The target was a LytTr DNA-binding domain-containing protein from Pedobacter hartonius, possibly a single domain of it. Its site combined an exposed strand edge, neighbouring loops and a largely hydrophobic patch beside a helix.

Target sequence: MLDYTLDELDRRLDPDAFFRLNRQYITSFLAVRSVHNYFNGKLKVYVDPEVPSGIIVSKNRANQFKQWLNR

The starting design, an 86-residue minibinder: MKLKIPIESLEVLEEEFDVNIKDVEADVKVDEDGKVKSIDGIRFKLNGEIFNIFLGSFPVPPDMSSIEGAIEIVKEILKNVLKLLQ

The two are predicted to dock like this:
Amino acid sequence: MLDYTLDELDRRLDPDAFFRLNRQYITSFLAVRSVHNYFNGKLKVYVDPEVPSGIIVSKNRANQFKQWLNR
Amino acid sequence: MKLKIPIESLEVLEEEFDVNIKDVEADVKVDEDGKVKSIDGIRFKLNGEIFNIFLGSFPVPPDMSSIEGAIEIVKEILKNVLKLLQ
């Protein structure tokens, strides 16, 4: 039982489990609720806890974010 | 609930990554017995810059559901985010 708890934490707690959406905001995979196209090749991302206006991901990071989501 | 992380407990991370970490607060859900059930988000200051980590509802295992256990989980999350920010 204790080994399962540590294994679960090790699996969930690595750098690849997180993505920096922009300067101030970092998300785990679990926190992403929806992803929408936005103007000029950007993305609008909705996360938990909620940010009502969503979080904008720049054009330069959009493909990296989509690849990260499909892992 | 806001769980404030003691600044003294952050010294190892600050030394490992050569950074200054301040004002670490975690949003947690607790049950009626005061045990931590999940960690939803973490706000911290890194070298003067504010960061927000969205966790959704990161589950806290029952054997780490004390305040001290939750603090250790928050610190491990910060460690992995610091590796990402390198």
């Amino acid at each position: 039982m204790l080994d399962y708890t540590l294994d679960e934490l090790d699996r969930r707690l690595d750098p690849d489990a997180f993505f920096r959406l922009n300067r101030q905001y970092i998300t785990s995979f679990l926190a992403v609720r929806s992803v929408h196209n936005y103007f000029n090749g950007k993305l609008k991302v909705y996360v938990d806890p909620e940010v009502p206006s969503g979080i904008i991901v720049s054009k330069n990071r959009a493909n990296q974010f989509k690849q990260w989501l499909n892992r | 609930m806001k769980l404030k992380i003691p600044i003294e407990s952050l010294e190892v991370l600050e030394e490992e990554f050569d950074v200054n970490i301040k004002d670490v607060e975690a949003d947690v859900k607790v049950d009626e017995d005061g045990k931590v059930k999940s960690i939803d988000g973490i706000r911290f200051k890194l070298n003067g810059e504010i960061f927000n980590i969205f966790l959704g509802s990161f589950p806290v295992p029952p054997d780490m559901s004390s305040i001290e256990g939750a603090i250790e989980i928050v610190k491990e999350i910060l460690k992995n985010v610091l590796k990402l920010l390198q």

All structures were generated by a model, and their binding outcomes were predicted rather than measured.

Initially, Asn52 and Phe54 on the binder's fourth strand formed backbone hydrogen bonds with target Gln24, Ile26 and Ser28, while its second helix covered target Leu13, Pro15 and Phe18. Each variant mutated the working design, the best binder so far.

## Variant 1: positions 50, 64, 84, 85

The mutations were isoleucine 50 to glutamine, methionine 64 to arginine, leucine 84 to phenylalanine and leucine 85 to isoleucine. Only the helix leucines had made firm contact, with target Phe18, Phe19, Arg20 and Ile26. The set made for a far worse predicted binder. Phe84 reached more widely, but Ile85 barely engaged and binder Ile53 lost its packing, perhaps through crowding.

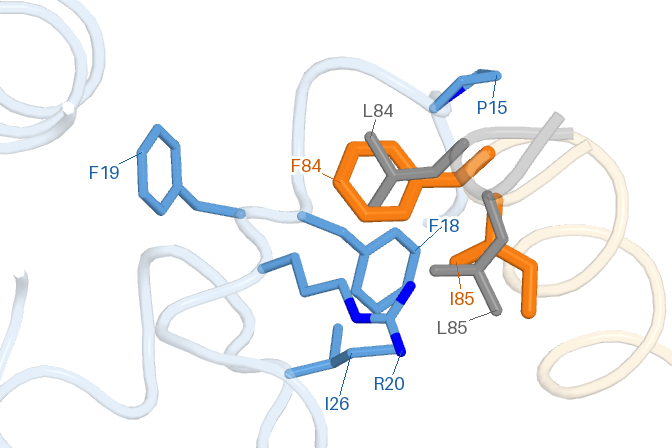
Leucine 84 to phenylalanine and leucine 85 to isoleucine (old gray, new orange) beside target Phe18, Arg20 and Ile26 (blue). Here and below, any dashes link polar atoms that lie close in one sampled model; the discussion ignores those that don't recur across predictions.

## Variant 2: positions 40, 53, 55, 85

Aspartate 40 to glutamate, at the periphery, joined isoleucine 53 to threonine, leucine 55 to methionine and leucine 85 to phenylalanine, around target Phe18, Arg20 and Ile26. The binder was predicted to underperform the working design. Those contacts persisted, but binder Glu76 and Asn80 lost some packing, suggesting a shifted helix.

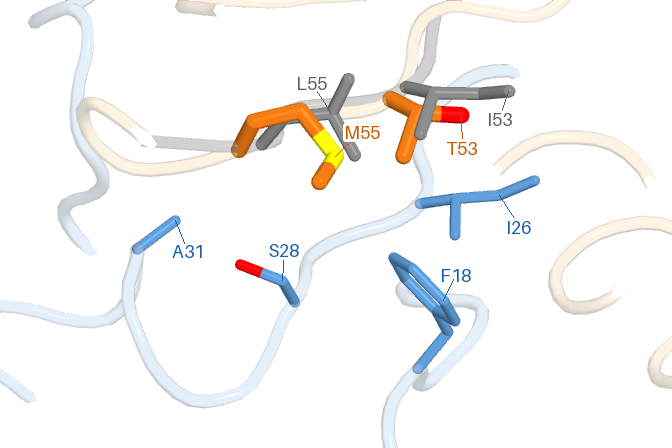
Leucine 55 to methionine and isoleucine 53 to threonine near target Phe18 and Ile26.

## Variant 3: position 55

Leucine 55 to asparagine altered a loop residue resting on target Phe18. The model said this weakened the interface. Asn55 only grazed its surroundings, probably being too polar for that aromatic surface.

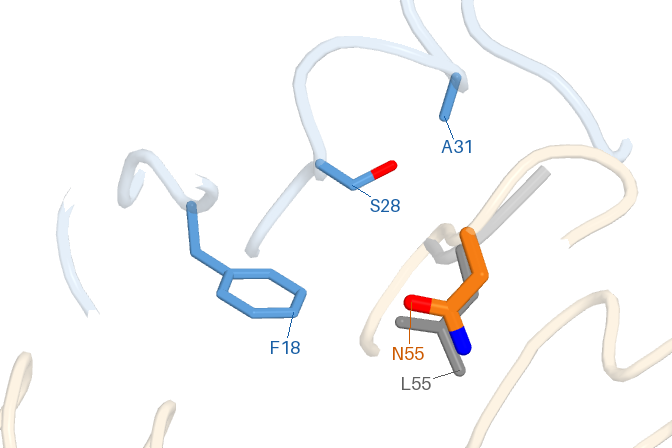
Leucine 55 to asparagine near target Phe18, Ser28 and Ala31.

## Variant 4: position 85

Leucine 85 to phenylalanine now came alone, over target Arg20 and Ile26. Predicted binding was judged worse. The ring kept both partners, so the contacts offered little explanation, although binder Asn80 again left target Asp14.

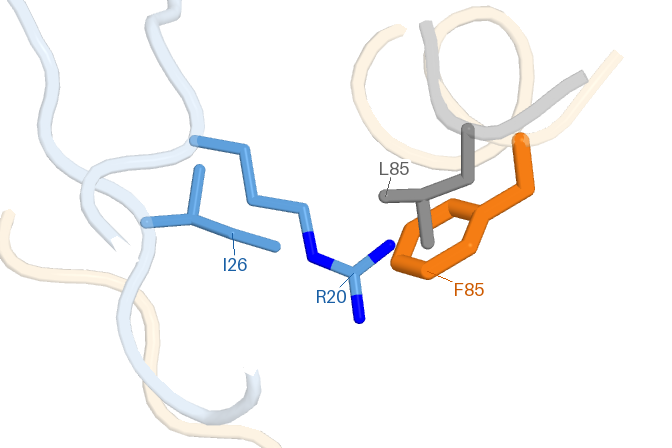
Leucine 85 to phenylalanine beside target Arg20 and Ile26.

## Variant 5: position 63

Aspartate 63 to asparagine changed a loop residue that brushed target Thr5. The predicted hold was stronger, and the mutation was kept. Asn63 only skimmed target Tyr4 and Thr5, so removing a negative charge near an acidic target helix may have mattered more than packing.

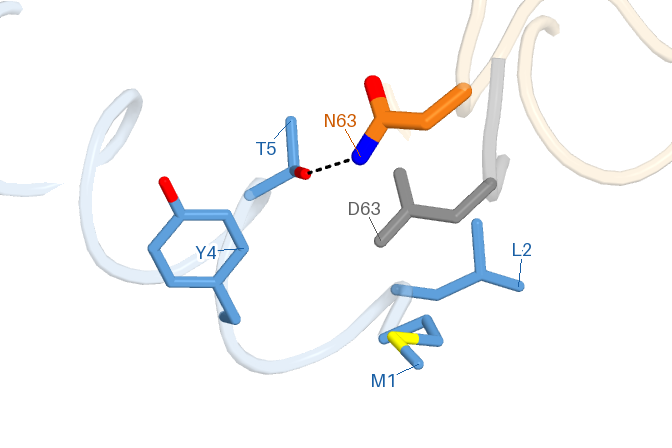
Aspartate 63 to asparagine near target Tyr4 and Thr5.

## Variant 6: positions 49, 51, 63, 73

Glutamate 49 to arginine and asparagine 63 to tryptophan changed light contacts, while phenylalanine 51 to leucine and isoleucine 73 to alanine changed the partners of target Arg20 and Leu9. Together they made for a far worse predicted binder. Arg49 sat near target Arg23, probably repelling it, and Ala73 scarcely reached target Leu9.

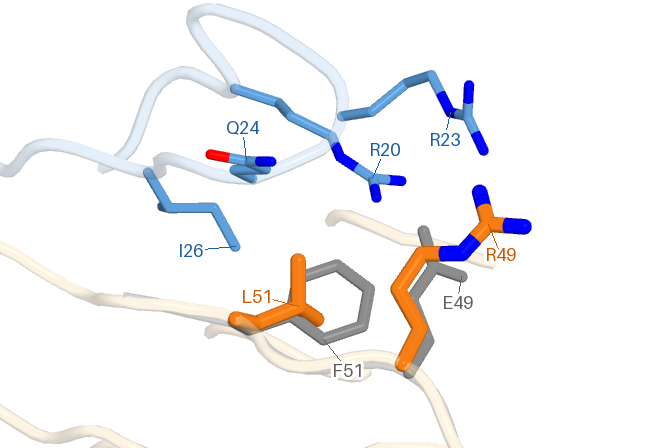
Phenylalanine 51 to leucine and glutamate 49 to arginine near target Arg20, Arg23 and Gln24.

## Variant 7: position 80

Asparagine 80 to leucine replaced a helix residue that touched target Leu13 and Phe18 and hydrogen-bonded to the Asp14 backbone. In the model, it greatly underperformed the working design. Leu80 reached target Pro15 but left Phe18, and its side chain could not form the hydrogen bond, a likely cause.

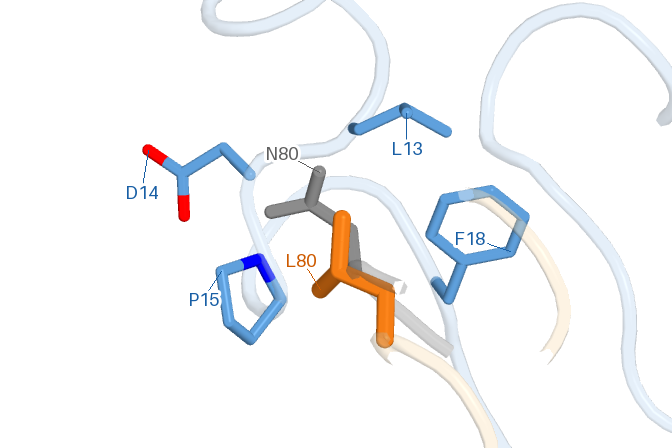
Asparagine 80 to leucine beside target Leu13, Asp14, Pro15 and Phe18.

## Variant 8: positions 53, 58, 81, 84

Isoleucine 53 to phenylalanine, phenylalanine 58 to arginine, valine 81 to phenylalanine and leucine 84 to isoleucine altered residues covering target Leu9, Leu13, Phe18, Phe19 and Ile26. The model indicated a greatly weakened interface. It could not place the binder reliably, so crowding and buried charge remained guesses.

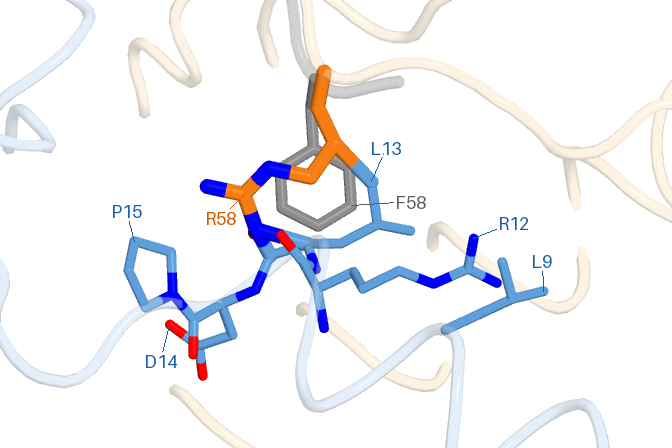
Phenylalanine 58 to arginine with target Leu9, Arg12 and Leu13.

## Variant 9: position 55

Leucine 55 to arginine changed a residue whose backbone bonded to target Ser28. Computed binding was judged far worse. That bond survived, but binder Phe54 and Phe58 lost some packing. Like asparagine, arginine probably suited this hydrophobic neighbourhood poorly.

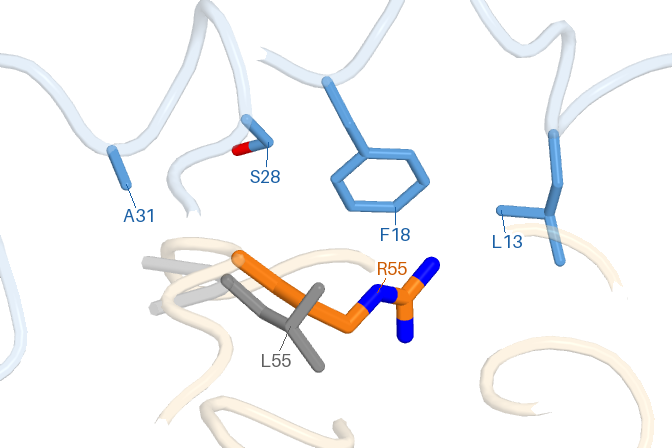
Leucine 55 to arginine near target Leu13, Phe18 and Ser28.

## Variant 10: positions 55, 63, 77, 81

Leucine 55 to methionine and asparagine 63 to phenylalanine, near target Ser28 and Thr5, accompanied isoleucine 77 to methionine and valine 81 to alanine, both on target Phe18. The predicted hold was much weaker. Both methionines touched Phe18, but Ala81 did not, possibly leaving a cavity.

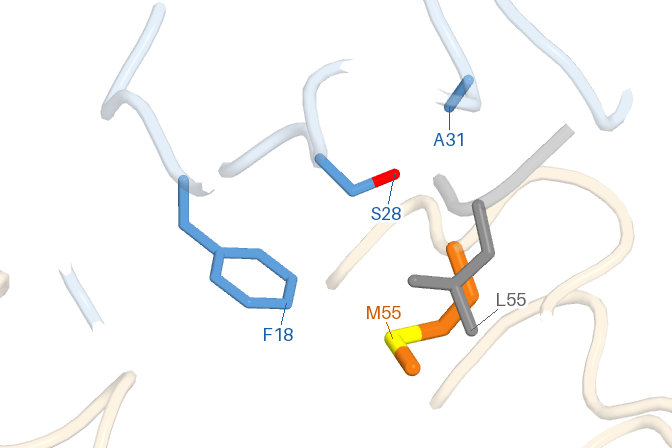
Leucine 55 to methionine near target Phe18, Ser28 and Ala31.

## Variant 11: position 56

Glycine 56 to histidine added a side chain where the binder's loop bonded backbone to backbone with target Asp48. This made for a far worse predicted binder. His56 touched target Leu30 and Ala31 and bonded to Asp48, but the backbone pairing vanished. That close approach probably required glycine.

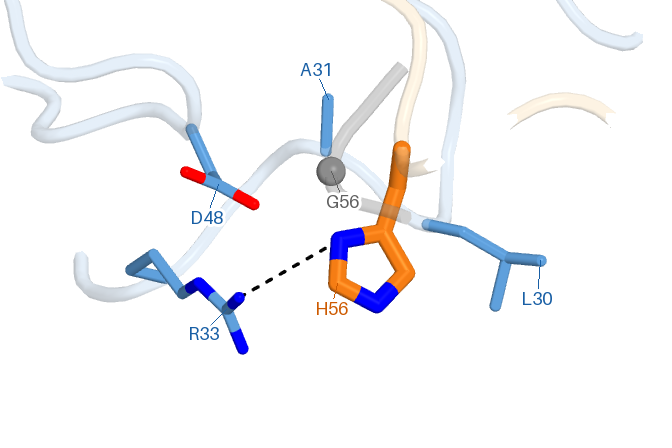
Glycine 56 to histidine beside target Leu30, Ala31 and Asp48.

## Variant 12: positions 49, 72, 77, 79

Glutamate 49 to aspartate and lysine 79 to serine changed marginal contacts, while glutamate 72 to leucine and isoleucine 77 to glutamate changed the partners of target Leu6 and Phe18. The binder was predicted to fall far short of the working design. No dependable arrangement emerged, though burying a charge against Phe18 was a plausible problem.

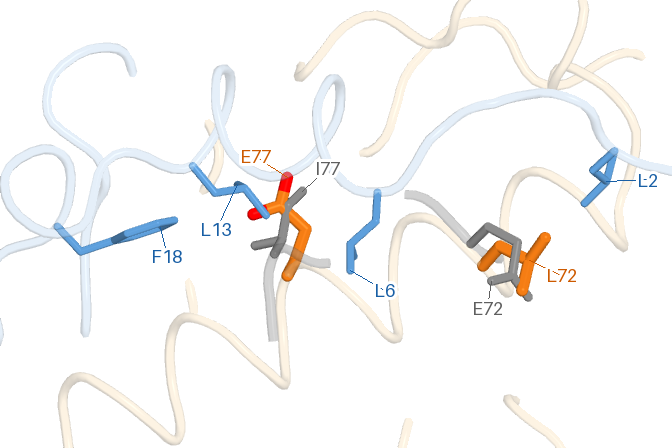
Isoleucine 77 to glutamate and glutamate 72 to leucine with target Leu6, Leu13 and Phe18.

## Variant 13: positions 49, 76, 77, 84

Glutamate 49 to methionine, at the rim, joined glutamate 76 to aspartate, isoleucine 77 to valine and leucine 84 to glutamate, along target Leu9, Asp10, Phe18 and Phe19. The model said these sharply weakened the interface. Neither Val77 nor Glu84 sat firmly on target Phe18, suggesting that its hydrophobic cover mattered.

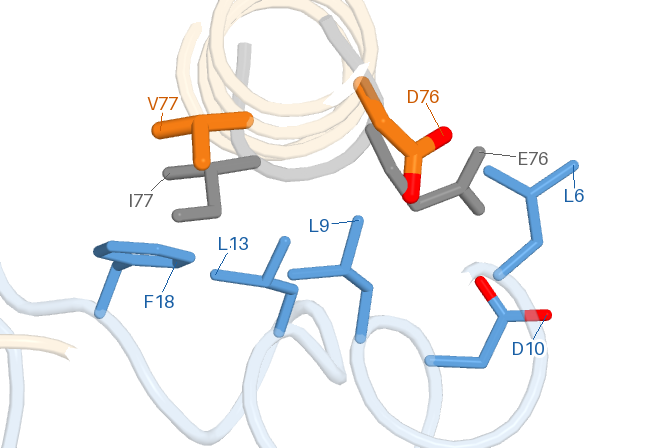
Glutamate 76 to aspartate and isoleucine 77 to valine near target Asp10, Leu13 and Phe18.

## Variant 14: position 54

Phenylalanine 54 to valine shrank a strand residue touching target Tyr25, Thr27, Val47, Asp48, Pro49, Val51 and Ile55. Predicted binding was judged far better, and valine was carried forward. Val54 kept the backbone pairing and nestled against target Thr27, Ala31, Val47 and Pro49. Its compact, branched side chain favours strands and may have fitted with less strain.

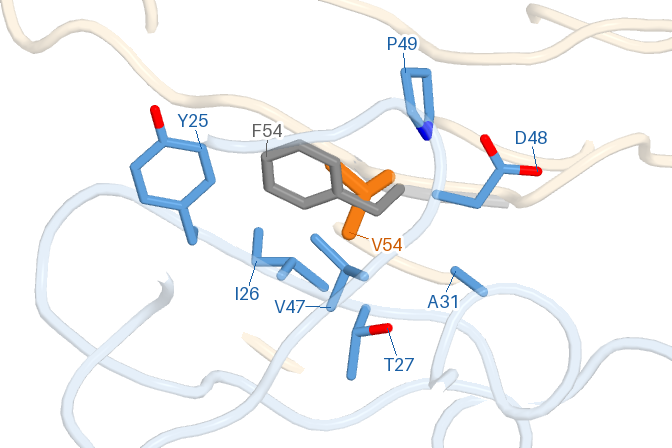
Phenylalanine 54 to valine among target Thr27, Ala31, Val47 and Pro49.

## Variant 15: positions 52, 57, 76, 84

The mutations were asparagine 52 to tyrosine, serine 57 to methionine, glutamate 76 to aspartate and leucine 84 to isoleucine, respectively near target Tyr25, Leu30, Leu9 and Phe19. The modelled hold was weaker. Strand pairing persisted, but Ile84 lost target Phe19 and binder Val54 lost target Thr27 and Pro49, either of which might have contributed.

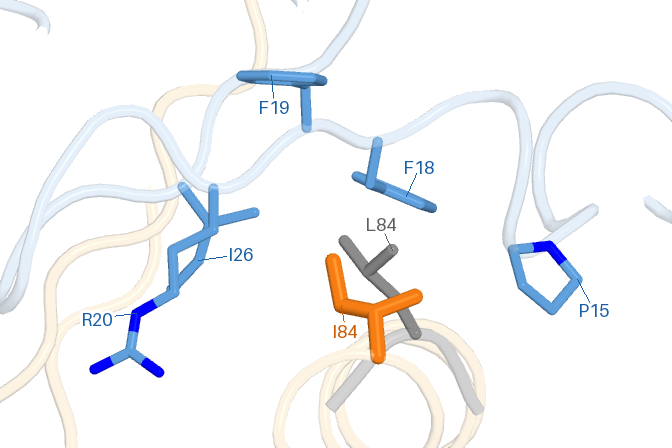
Leucine 84 to isoleucine beside target Phe18 and Phe19.

## Variant 16: positions 41, 51, 63, 80

Glycine 41 to serine, at a position without steady contact, joined phenylalanine 51 to leucine, asparagine 63 to serine and asparagine 80 to serine, whose partners included target Arg20, Thr5 and Leu13 respectively. They made for a better predicted binder, and all were kept. Ser41 met target Pro49, Leu51 met target Gln24 and Ile26, and Ser80 preserved the bond to the target's Leu13 backbone. The new packing may have helped, but no mutation was tested alone.

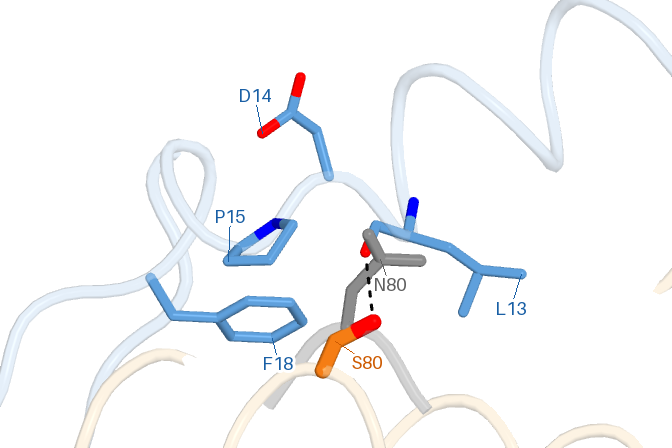
Asparagine 80 to serine beside target Leu13, Pro15 and Phe18.

## Variant 17: positions 51, 52, 56, 59

Leucine 51 to tyrosine and asparagine 52 to glutamine, along target Gln24 and Ile26, accompanied glycine 56 to tyrosine and proline 59 to arginine, at target Asp48 and Arg12. The binder was predicted to underperform the working design. Arg59 formed a salt bridge with target Glu8, but replacing glycine again removed the backbone pairing with Asp48, a likely cost.

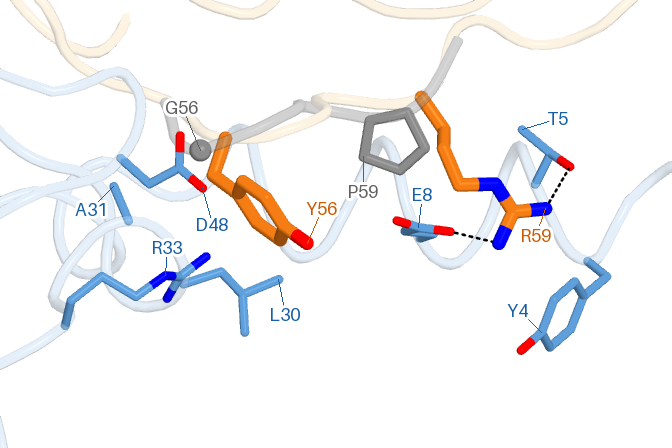
Glycine 56 to tyrosine and proline 59 to arginine near target Glu8, Leu30 and Asp48.

## Variant 18: position 54

Valine 54 to phenylalanine restored the original ring where valine had touched target Thr27, Ala31, Val47 and Pro49. The predicted hold was weaker. Phe54 regained its wider reach, but binder Asn52 lost a hydrogen bond to target Gln24, again suggesting that fit outweighed bulk.

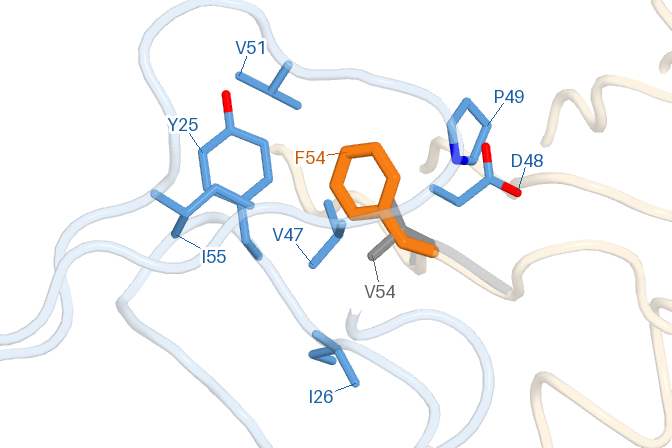
Valine 54 to phenylalanine among target Tyr25, Val47 and Pro49.

## What the predictions favour

The best design was variant 16, predicted to bind far better than the start. It carried Ser41, Leu51, Val54, Ser63 and Ser80.

Final sequence: MKLKIPIESLEVLEEEFDVNIKDVEADVKVDEDGKVKSIDSIRFKLNGEILNIVLGSFPVPPSMSSIEGAIEIVKEILKSVLKLLQ

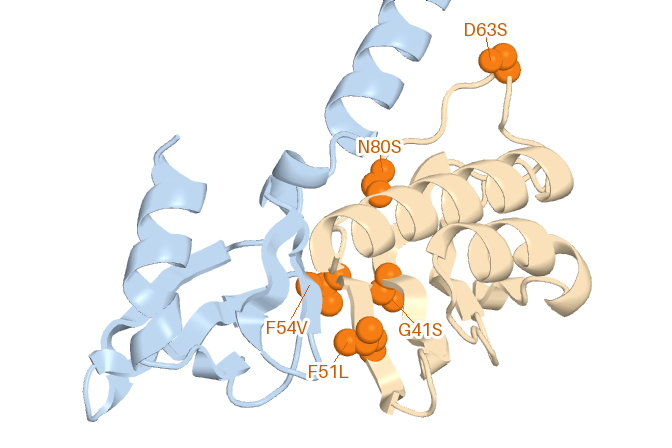
The final complex, with the target pale blue, the binder pale orange and side chains differing from the start as orange spheres.

The predictions favoured a binder strand paired through positions 52 and 54 with target Gln24, Ile26 and Ser28, with compact valine at 54. Glycine at binder position 56 extended the backbone pairing to target Asp48. Around target Leu13, Phe18 and Ile26, they favoured aliphatic side chains at binder positions 55, 77, 81, 84 and 85, although only 55 and 85 were tested singly. Binder position 80 suited a small hydrogen-bond donor, and 63 a neutral polar residue.

They argued against phenylalanine at binder positions 54 or 85, a large side chain at 56, polar or charged residues at 55, and leucine at 80. Combined mutations also cautioned, less firmly, against positive charge beside target Arg23 and acidic residues over target Phe18.